# Fitting an antibody to the helical face of a hemerythrin-like protein

The surface covered by this antibody lay across helices of a hemerythrin-like domain-containing protein from Sphingomonadaceae. It mixed nonpolar side chains, including tryptophan, phenylalanine and methionine, with threonines, arginines and acidic residues.

Target sequence: MNVDALRRQHQDIRVIARSLGEAVSDNSQPRGVGALRWRLARALMEHLALEDGILYPTMQRLPEERHRATALRLQAEIGSTAQTFTTYMTQWTDDRIAREWPVFCTETRALLDALARRIEQEERILYPIADTAARGTPAARAG

The binder was an antibody Fv, the paired variable domains of a heavy and a light chain.

Starting design: VH: QITLKESGPTLVKPTQTLTLTCTFSGFSLRISANVVSWIRQPPGKALEWLALIFSAGSTFNNPSLKSRLTVTKDTSKNQVVLTMTNMDPVDTATYYCARLDDRMGFDYWGQGTLVTVSS VL: DIQMTQSPSSLSTSVGDRVTITCRASQGIDSDLAWYQQKPGKAPKLLIYEASSLHSGVASRFSGSGSGTDFTFTISSLQPEDVATYFCQQLWLPPFTFGQGTKLEIK

Predicted complex (target, then binder):
Amino acid sequence: MNVDALRRQHQDIRVIARSLGEAVSDNSQPRGVGALRWRLARALMEHLALEDGILYPTMQRLPEERHRATALRLQAEIGSTAQTFTTYMTQWTDDRIAREWPVFCTETRALLDALARRIEQEERILYPIADTAARGTPAARAG
Amino acid sequence: QITLKESGPTLVKPTQTLTLTCTFSGFSLRISANVVSWIRQPPGKALEWLALIFSAGSTFNNPSLKSRLTVTKDTSKNQVVLTMTNMDPVDTATYYCARLDDRMGFDYWGQGTLVTVSS
Amino acid sequence: DIQMTQSPSSLSTSVGDRVTITCRASQGIDSDLAWYQQKPGKAPKLLIYEASSLHSGVASRFSGSGSGTDFTFTISSLQPEDVATYFCQQLWLPPFTFGQGTKLEIK
Repeated sequence: MNVDALRRQHQDIRVIARSLGEAVSDNSQPRGVGALRWRLARALMEHLALEDGILYPTMQRLPEERHRATALRLQAEIGSTAQTFTTYMTQWTDDRIAREWPVFCTETRALLDALARRIEQEERILYPIADTAARGTPAARAG
Repeated sequence: QITLKESGPTLVKPTQTLTLTCTFSGFSLRISANVVSWIRQPPGKALEWLALIFSAGSTFNNPSLKSRLTVTKDTSKNQVVLTMTNMDPVDTATYYCARLDDRMGFDYWGQGTLVTVSS
Repeated sequence: DIQMTQSPSSLSTSVGDRVTITCRASQGIDSDLAWYQQKPGKAPKLLIYEASSLHSGVASRFSGSGSGTDFTFTISSLQPEDVATYFCQQLWLPPFTFGQGTKLEIK
């Protein structure tokens, strides 16, 4: 698994997340956030599908028990970011955002904080294990 | 070879609920780059985007129809389902499902199914 | 919603002629624009993505250019099989809106 592409996706997500965080920083002044929310949804959902659908299952097939255990623990601690984000997007229609801007700002900032924590944990803990495993893959060396 | 095909009723009565199924092959919704969308075209008129569903299950609906649309998926069957409530004669159209690639747009389309809404 | 204004609405020209169709977005969409060909009774076919990139298997006589709000689609030398309706679509922000189309006919 090539985690450099996943790291680049993290950089893209951080840029969009910062822009959205700035847009919701003022509880008293509603902003148009549709493009930022769409760009974040697209980037995040694609990224999470790769991680949850390919990376984490691949980590569970690693030969070393300590690596499998670490990946399983991290996956459990992070929870389902995709489902949390889907619920957030469904609950916050454009009409509701206009009516309830301060609540929207509070919930958006909480979501962005949780996303930042997941990204940091993956880069610090998970991706280094994946890098090491890719360099030591027995099939690639045998072939 | 990537294919999509729409199935469902071709005639519904006003106020009824329409359910259309998109069955596809050659790609999987397990792969994040693949997004399936519903698009319609009234006879002789412009295409109108309806909704999409990501591999993770989140959906975006056209705001003009949002309360009427539900999109769900069955990844194991390679199916996406559109449900549209309270059909009206103005909803008569050819309904397409299409794959949305993250860079290329709608690169593969089903053949479409004409749905007529009348008494 | 981002409106896509396409012109002309119809065009009749001769085999071998250069064809130009324009598309204007009501706000900036960078290069998030696609061009499609649709023949009667058929689904649309993607020709151009990201404003200027040719989709796989599409003939090289088709091209696209532009960014921001103003986009152009060109057929360098019209062929008989190019009789169709052509339309643009923005992919910047949902709802992903389409131009109304340009019917292309041969004299």

Residues were numbered sequentially along each chain, not by an antibody numbering scheme. All structures and outcomes were a prediction model's estimates, and none was measured. Each variant was made from the running best, initially the starting design, and compared with it.

## 1. Heavy Phe54Glu

An aromatic ring in CDR-H2 was exchanged for an acid. Heavy Phe54 had no assignable contacts, because the starting design could not be placed reliably on the target. The variant was inferior by the score. Its placement was also uncertain, so no contact explained the loss.

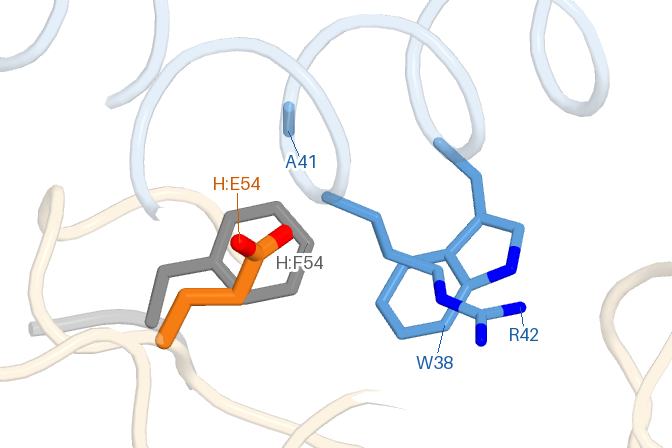
Heavy Phe54Glu is shown near target Trp38, Ala41 and Arg42 (blue), with the old side chain gray, the new one orange and the old binder laid onto the new pose. Each close-up shows one of several predicted models, with close polar atoms joined by dashes; the text follows the consensus of the predictions, so the two can differ.

## 2. Heavy Leu52Val and Ser55Ile

These edits put β-branched side chains at two CDR-H2 positions whose partners were unknown. Together they were computed to be unfavorable. The binding geometry stayed unresolved, and neither edit could be singled out.

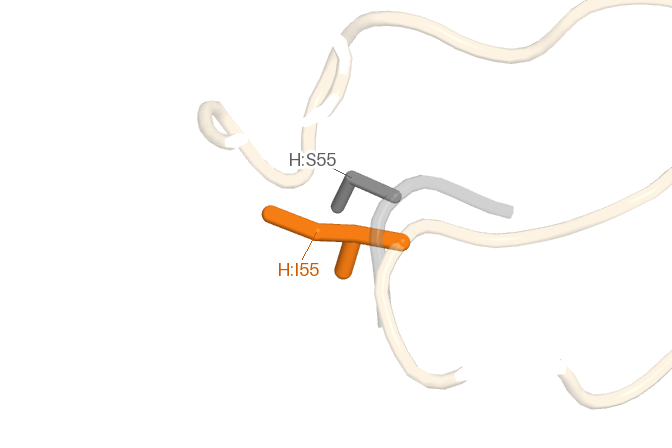
Heavy Ser55Ile is shown with the old binder overlaid on the new pose and no target residue close enough to draw.

## 3. Heavy Phe60Asp

A short acid replaced another CDR-H2 ring with no established contacts. By the model, this variant was less likely to bind. Loss of nonpolar surface may have mattered, but no dependable complex emerged to support that inference.

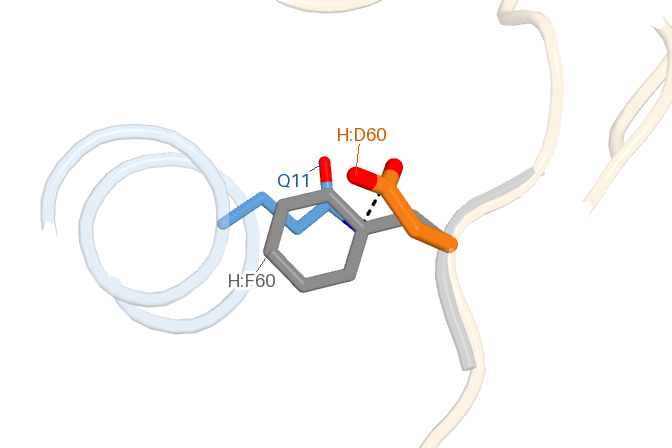
Heavy Phe60Asp appears near target Gln11, with the old binder superimposed on the new pose.

## 4. Light Phe96Glu

This edit put a negative charge in CDR-L3, replacing a ring whose role was undefined. The score ranked the variant inferior. With the antibody's orientation still in doubt, the cause remained open.

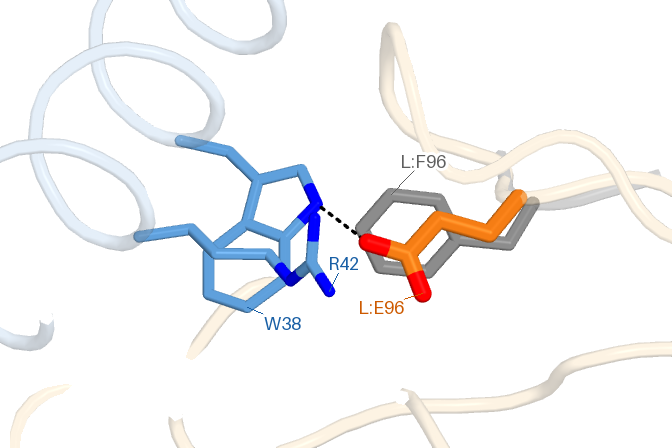
Light Phe96Glu appears beside target Trp38 and Arg42, with the old binder laid onto the new pose.

## 5. Heavy Ser32Pro

Proline, which restricts the backbone, replaced a CDR-H1 serine with no known partner. The edit was computed to be roughly neutral. It produced no well-defined complex, and the starting design remained the running best.

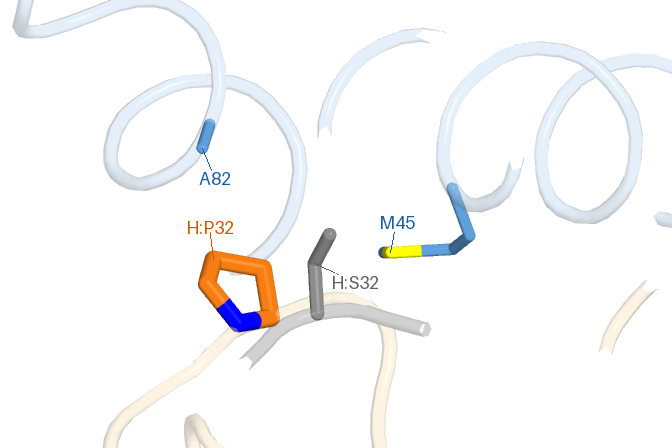
Heavy Ser32Pro is drawn with target Met45 and Ala82, the old binder overlaid on the new pose.

## 6. Heavy Ser58Phe

A small polar residue in CDR-H2, its contacts undetermined, gave way to an aromatic ring. The variant was far superior by the score and became the running best.

The antibody now took a definite position, with heavy Phe58 resting against target Ala41, Met45, Phe85, Thr86 and Met89. These residues formed a largely nonpolar patch. A broad ring could probably cover it as serine could not, anchoring the loop.

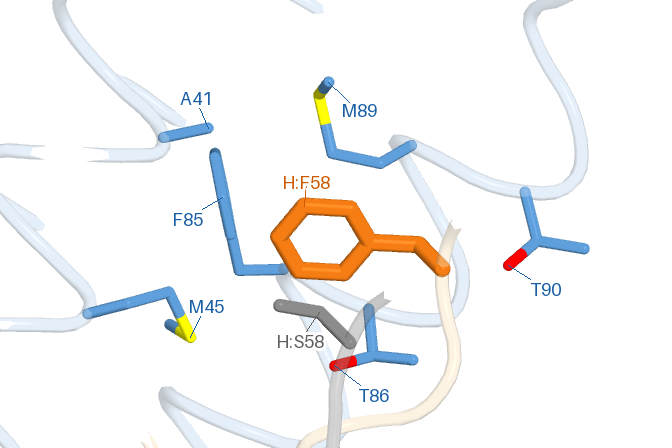
Heavy Ser58Phe is shown among target Ala41, Met45, Phe85, Thr86, Met89 and Thr90.

## 7. Heavy Phe58Ile and Phe60Ile

Two rings became isoleucines: heavy Phe58, which had covered that patch, and heavy Phe60, which had lain against target Trp38, Ala41 and Met89. The pair was computed to be strongly unfavorable.

Heavy Ile58 lost target Ala41, and heavy Ile60 kept only target Trp38. Since isoleucine is also hydrophobic, size and shape seemed to matter, although the cost could not be divided between the edits.

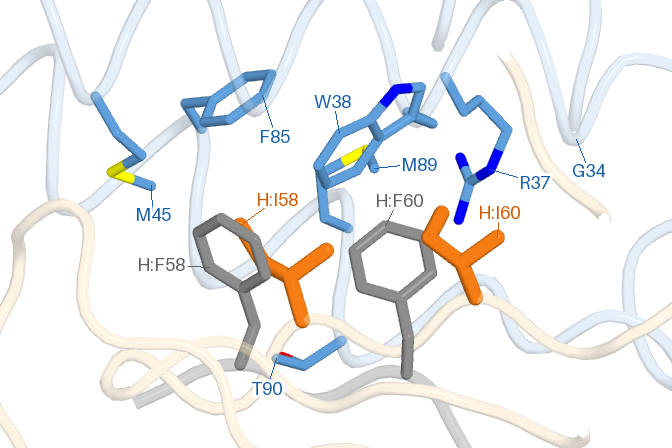
Heavy Phe58Ile and Phe60Ile are shown with target residues including Trp38, Met45, Phe85 and Met89.

## 8. Heavy Ser32Arg

A long, positively charged side chain replaced heavy Ser32, which had only grazed target Met45 and Ala49. The model judged this variant less likely to bind.

Heavy Arg32 brushed target Ala49 and formed no salt bridge. Elsewhere, light Trp92 gained contact with target Ala35, while heavy Ala56 left target Thr86. In this setting, the bulky charge may have disturbed the fit without finding a compensating partner.

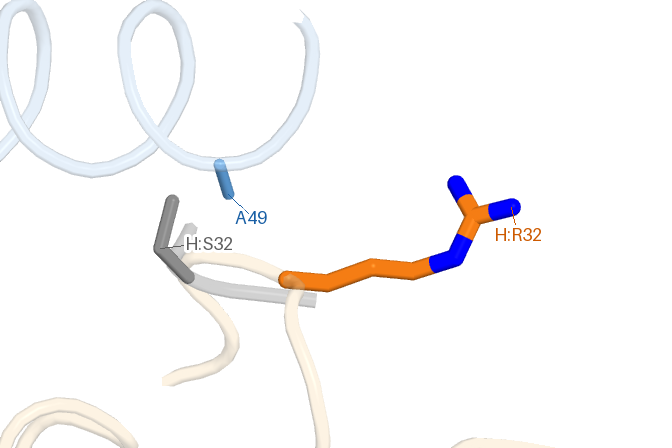
Heavy Ser32Arg appears near target Ala49, with the old binder superimposed on the new pose.

## 9. Heavy Phe54Ile and Asp102Tyr

Before these edits, heavy Phe54 had pressed against target Trp38, Ala41, Arg42 and Met45. Heavy Asp102, in CDR-H3, had made a backbone hydrogen bond to target Arg42 while lying near the like charge of target Glu46. By the score, the variant was far inferior.

The model could no longer place the antibody reliably. Removing a well-surrounded ring was a plausible cause, but the tyrosine could also have contributed.

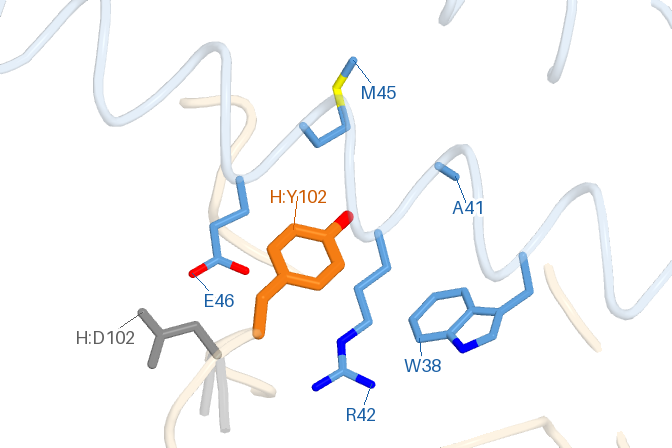
Heavy Asp102Tyr is drawn with target Trp38, Ala41, Arg42, Met45 and Glu46.

## 10. Heavy Phe60Val and Asp102Tyr

Tyrosine again replaced the acid near target Glu46, while valine replaced the ring against target Trp38, Ala41 and Met89. Binding was much less likely, by the model.

Heavy Tyr102 kept the backbone hydrogen bond and lay against target Gln9, Arg42, Ala43 and Glu46, and light Leu91 gained a backbone hydrogen bond to target Arg42. However, heavy Val60 made no consistent contact, heavy Phe58 lost target Met45 and Phe85, and heavy Asp101 approached the like-charged target Glu46. Poorer CDR-H2 packing probably contributed, though neither edit was isolated.

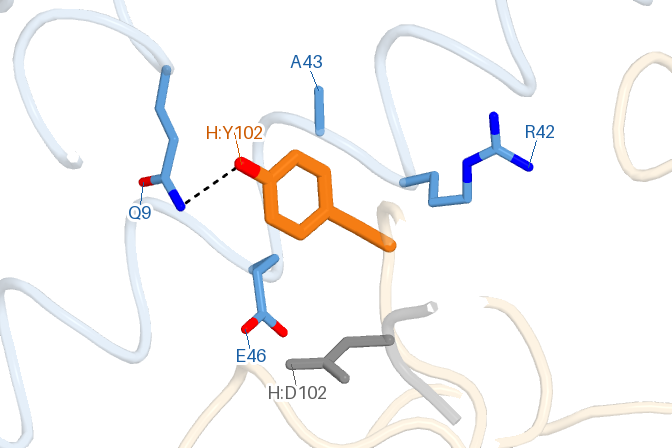
Heavy Asp102Tyr is shown beside target Gln9, Arg42, Ala43 and Glu46.

## 11. Heavy Asp102Leu

Here the aspartate, bonded to target Arg42 and close to target Glu46, became leucine. The edit was computed to be favorable and joined heavy Phe58 in the running best.

Heavy Leu102 retained the backbone hydrogen bond and packed against target Arg42, Met45 and Glu46. Light Leu91 gained a backbone hydrogen bond to target Arg42, and light Leu93 reached target Arg39, although heavy Phe54 lost target Arg42 and heavy Phe58 lost target Phe85. Leucine likely relieved charge repulsion while covering the nonpolar stems of the charged target residues.

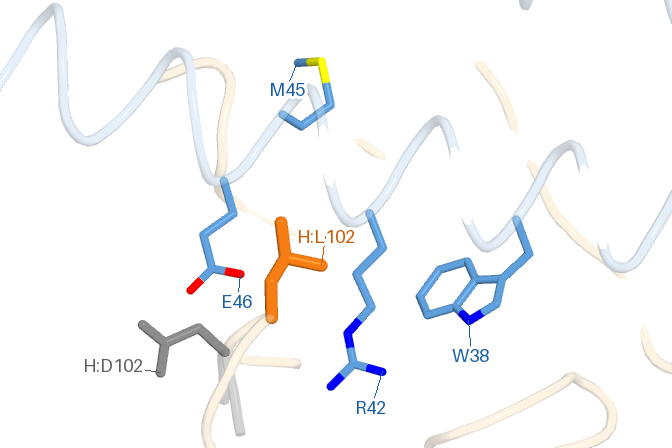
Heavy Asp102Leu appears with target Trp38, Arg42, Met45 and Glu46.

## 12. Heavy Ser32Arg and Ser55Gly

Two serines were replaced. Heavy Ser32 had lightly touched target Met45, and heavy Ser55 had lacked a consistent target partner. Superior by the score, the variant became the running best, carrying both edits forward.

Heavy Arg32 now formed a salt bridge with target Asp52. Heavy Ala33 met target Met45, and heavy Phe58 regained target Phe85. Heavy Gly55 made no stable contact, but its backbone freedom may have let the loops settle. Both it and heavy Leu102 had been absent from variant 8, so either could have changed how the arginine fared.

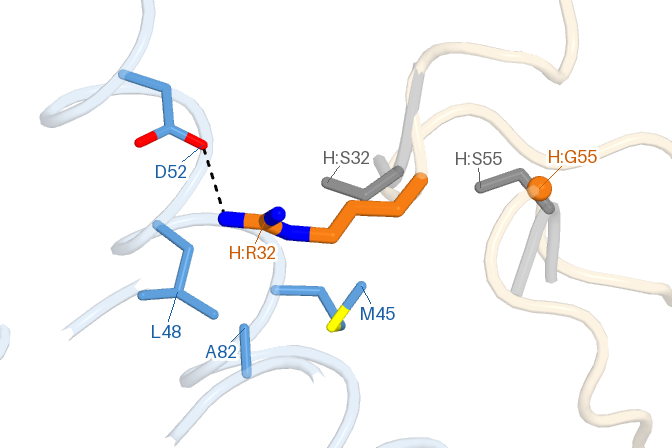
Heavy Ser32Arg and Ser55Gly are drawn with target Met45, Leu48, Asp52 and Ala82.

## 13. Heavy Arg32Leu and Leu100Trp

These edits removed the arginine paired with target Asp52 and enlarged a CDR-H3 leucine that had skimmed target Trp38. The variant was about equally likely to bind, by the model, and was not retained.

Heavy Leu32 settled against target Leu48 and Ala49, heavy Trp100 against target Trp38 and Arg42, and heavy Phe54 against target Ala41. Heavy Ala33 and Leu102 lost target Met45, and heavy Ala56 lost target Thr86. The new packing apparently offset these losses and the missing salt bridge.

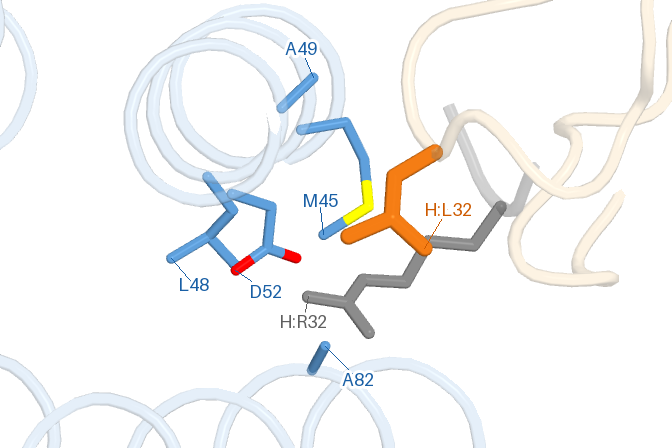
Heavy Arg32Leu is shown near target Met45, Leu48, Ala49, Asp52 and Ala82.

## 14. Heavy Phe60Glu and light Phe96Leu

Each chain gave up a ring that had touched target Trp38; heavy Phe60 had also contacted target Arg37, Ala41 and Met89. The combination was computed to be unfavorable.

Light Leu96 still met target Trp38, but heavy Glu60 only grazed target Trp38 and Met89. Heavy Leu100, light Trp92 and light Leu93 gained packing against target Trp38, Ala35 and Gly34, respectively, while heavy Ala56 lost target Thr86 and heavy Leu102 lost target Glu46. The acid's poor fit seemed the likelier cause, though the edits were not separated.

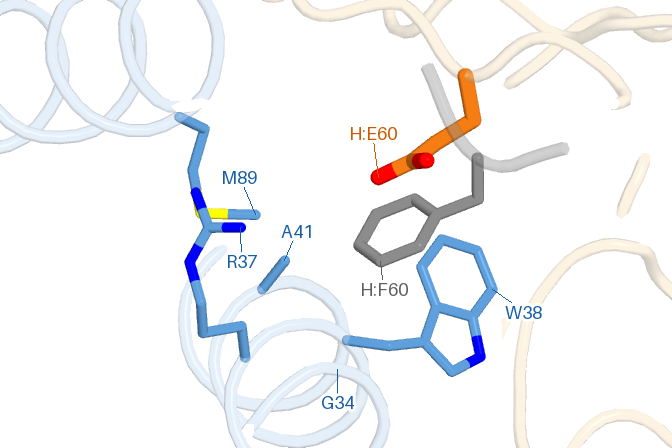
Heavy Phe60Glu appears among target Gly34, Arg37, Trp38, Ala41 and Met89.

## 15. Heavy Phe60Tyr

This edit added a hydroxyl to the ring lying against target Arg37, Trp38, Ala41 and Met89. The result was inferior by the score.

Heavy Tyr60 hydrogen-bonded to the backbone of target Trp38 and still packed against target Trp38 and Met89, but lost target Arg37 and Ala41. Heavy Leu102 also lost target Met45. Accommodating the hydroxyl probably cost more in packing than its bond returned.

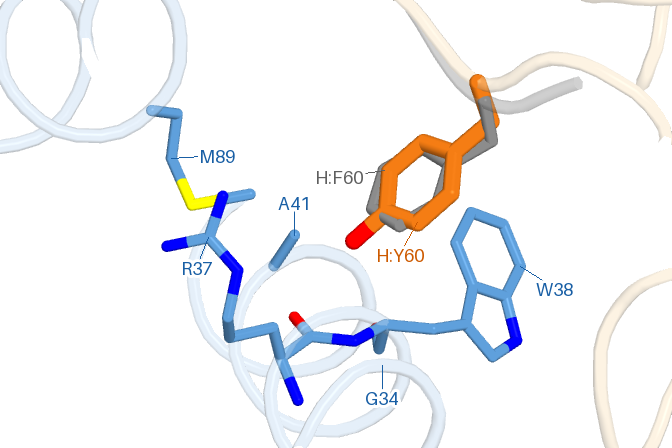
Heavy Phe60Tyr is drawn with target Gly34, Arg37, Trp38, Ala41 and Met89.

## 16. Light Trp92Tyr

A smaller aromatic replaced the CDR-L3 tryptophan that had rested on target Arg39. The score was essentially unchanged, and the running best stood. Light Tyr92 made only glancing contact with target Trp38 and Arg42, suggesting that the tryptophan's packing was dispensable.

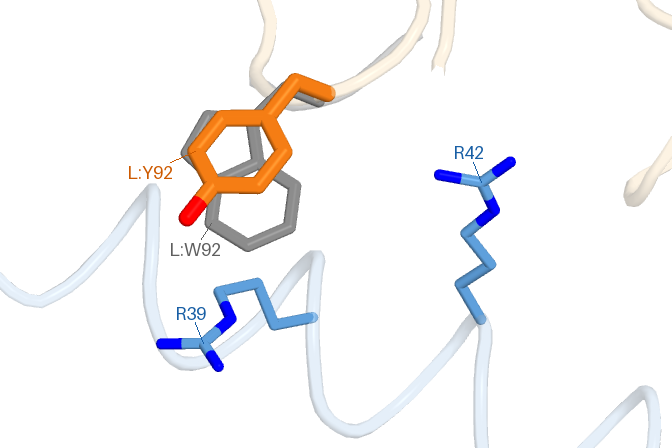
Light Trp92Tyr is shown beside target Arg39 and Arg42.

## The resulting design

Variant 12 was the overall best, far superior to the start by the score and with a confidently predicted interface. It carried heavy Ser32Arg, Ser55Gly, Ser58Phe and Asp102Leu, with the light chain unchanged.

Final design: VH: QITLKESGPTLVKPTQTLTLTCTFSGFSLRIRANVVSWIRQPPGKALEWLALIFGAGFTFNNPSLKSRLTVTKDTSKNQVVLTMTNMDPVDTATYYCARLDLRMGFDYWGQGTLVTVSS VL: DIQMTQSPSSLSTSVGDRVTITCRASQGIDSDLAWYQQKPGKAPKLLIYEASSLHSGVASRFSGSGSGTDFTFTISSLQPEDVATYFCQQLWLPPFTFGQGTKLEIK

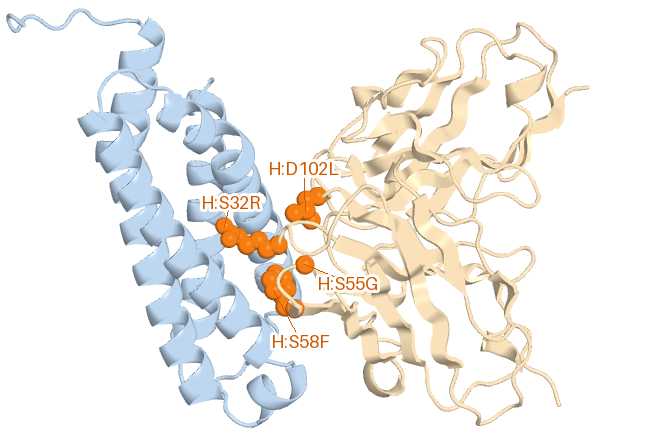
The whole final complex shows the target in pale blue, the binder in pale orange and the side chains that differ from the start as orange spheres.

## What the target wants from a binder

The predictions favored broad nonpolar rings in CDR-H2. Heavy Phe58, spanning the patch around target Met45, Phe85 and Met89, brought the largest gain. Heavy Leu52, Phe54 and Phe60 joined light Pro94 and Phe96 around target Trp38.

Near target Arg42 and Glu46, the model preferred leucine to aspartate at heavy 102. Target Arg42 was also held by a salt bridge from light Asp32 and backbone hydrogen bonds with heavy Leu102 and light Leu91. Heavy 32 depended on context: arginine reached target Asp52 in designs containing heavy Gly55 and Leu102, while leucine did about as well alongside heavy Trp100. Light 92 accepted tryptophan or tyrosine.

The predictions argued against acids at heavy 54, 60 and 102 and at light 96. Variants with aliphatic replacements for the CDR-H2 rings fared much worse, although each carried two edits, and at heavy 60 even tyrosine was computed to be less favorable than phenylalanine.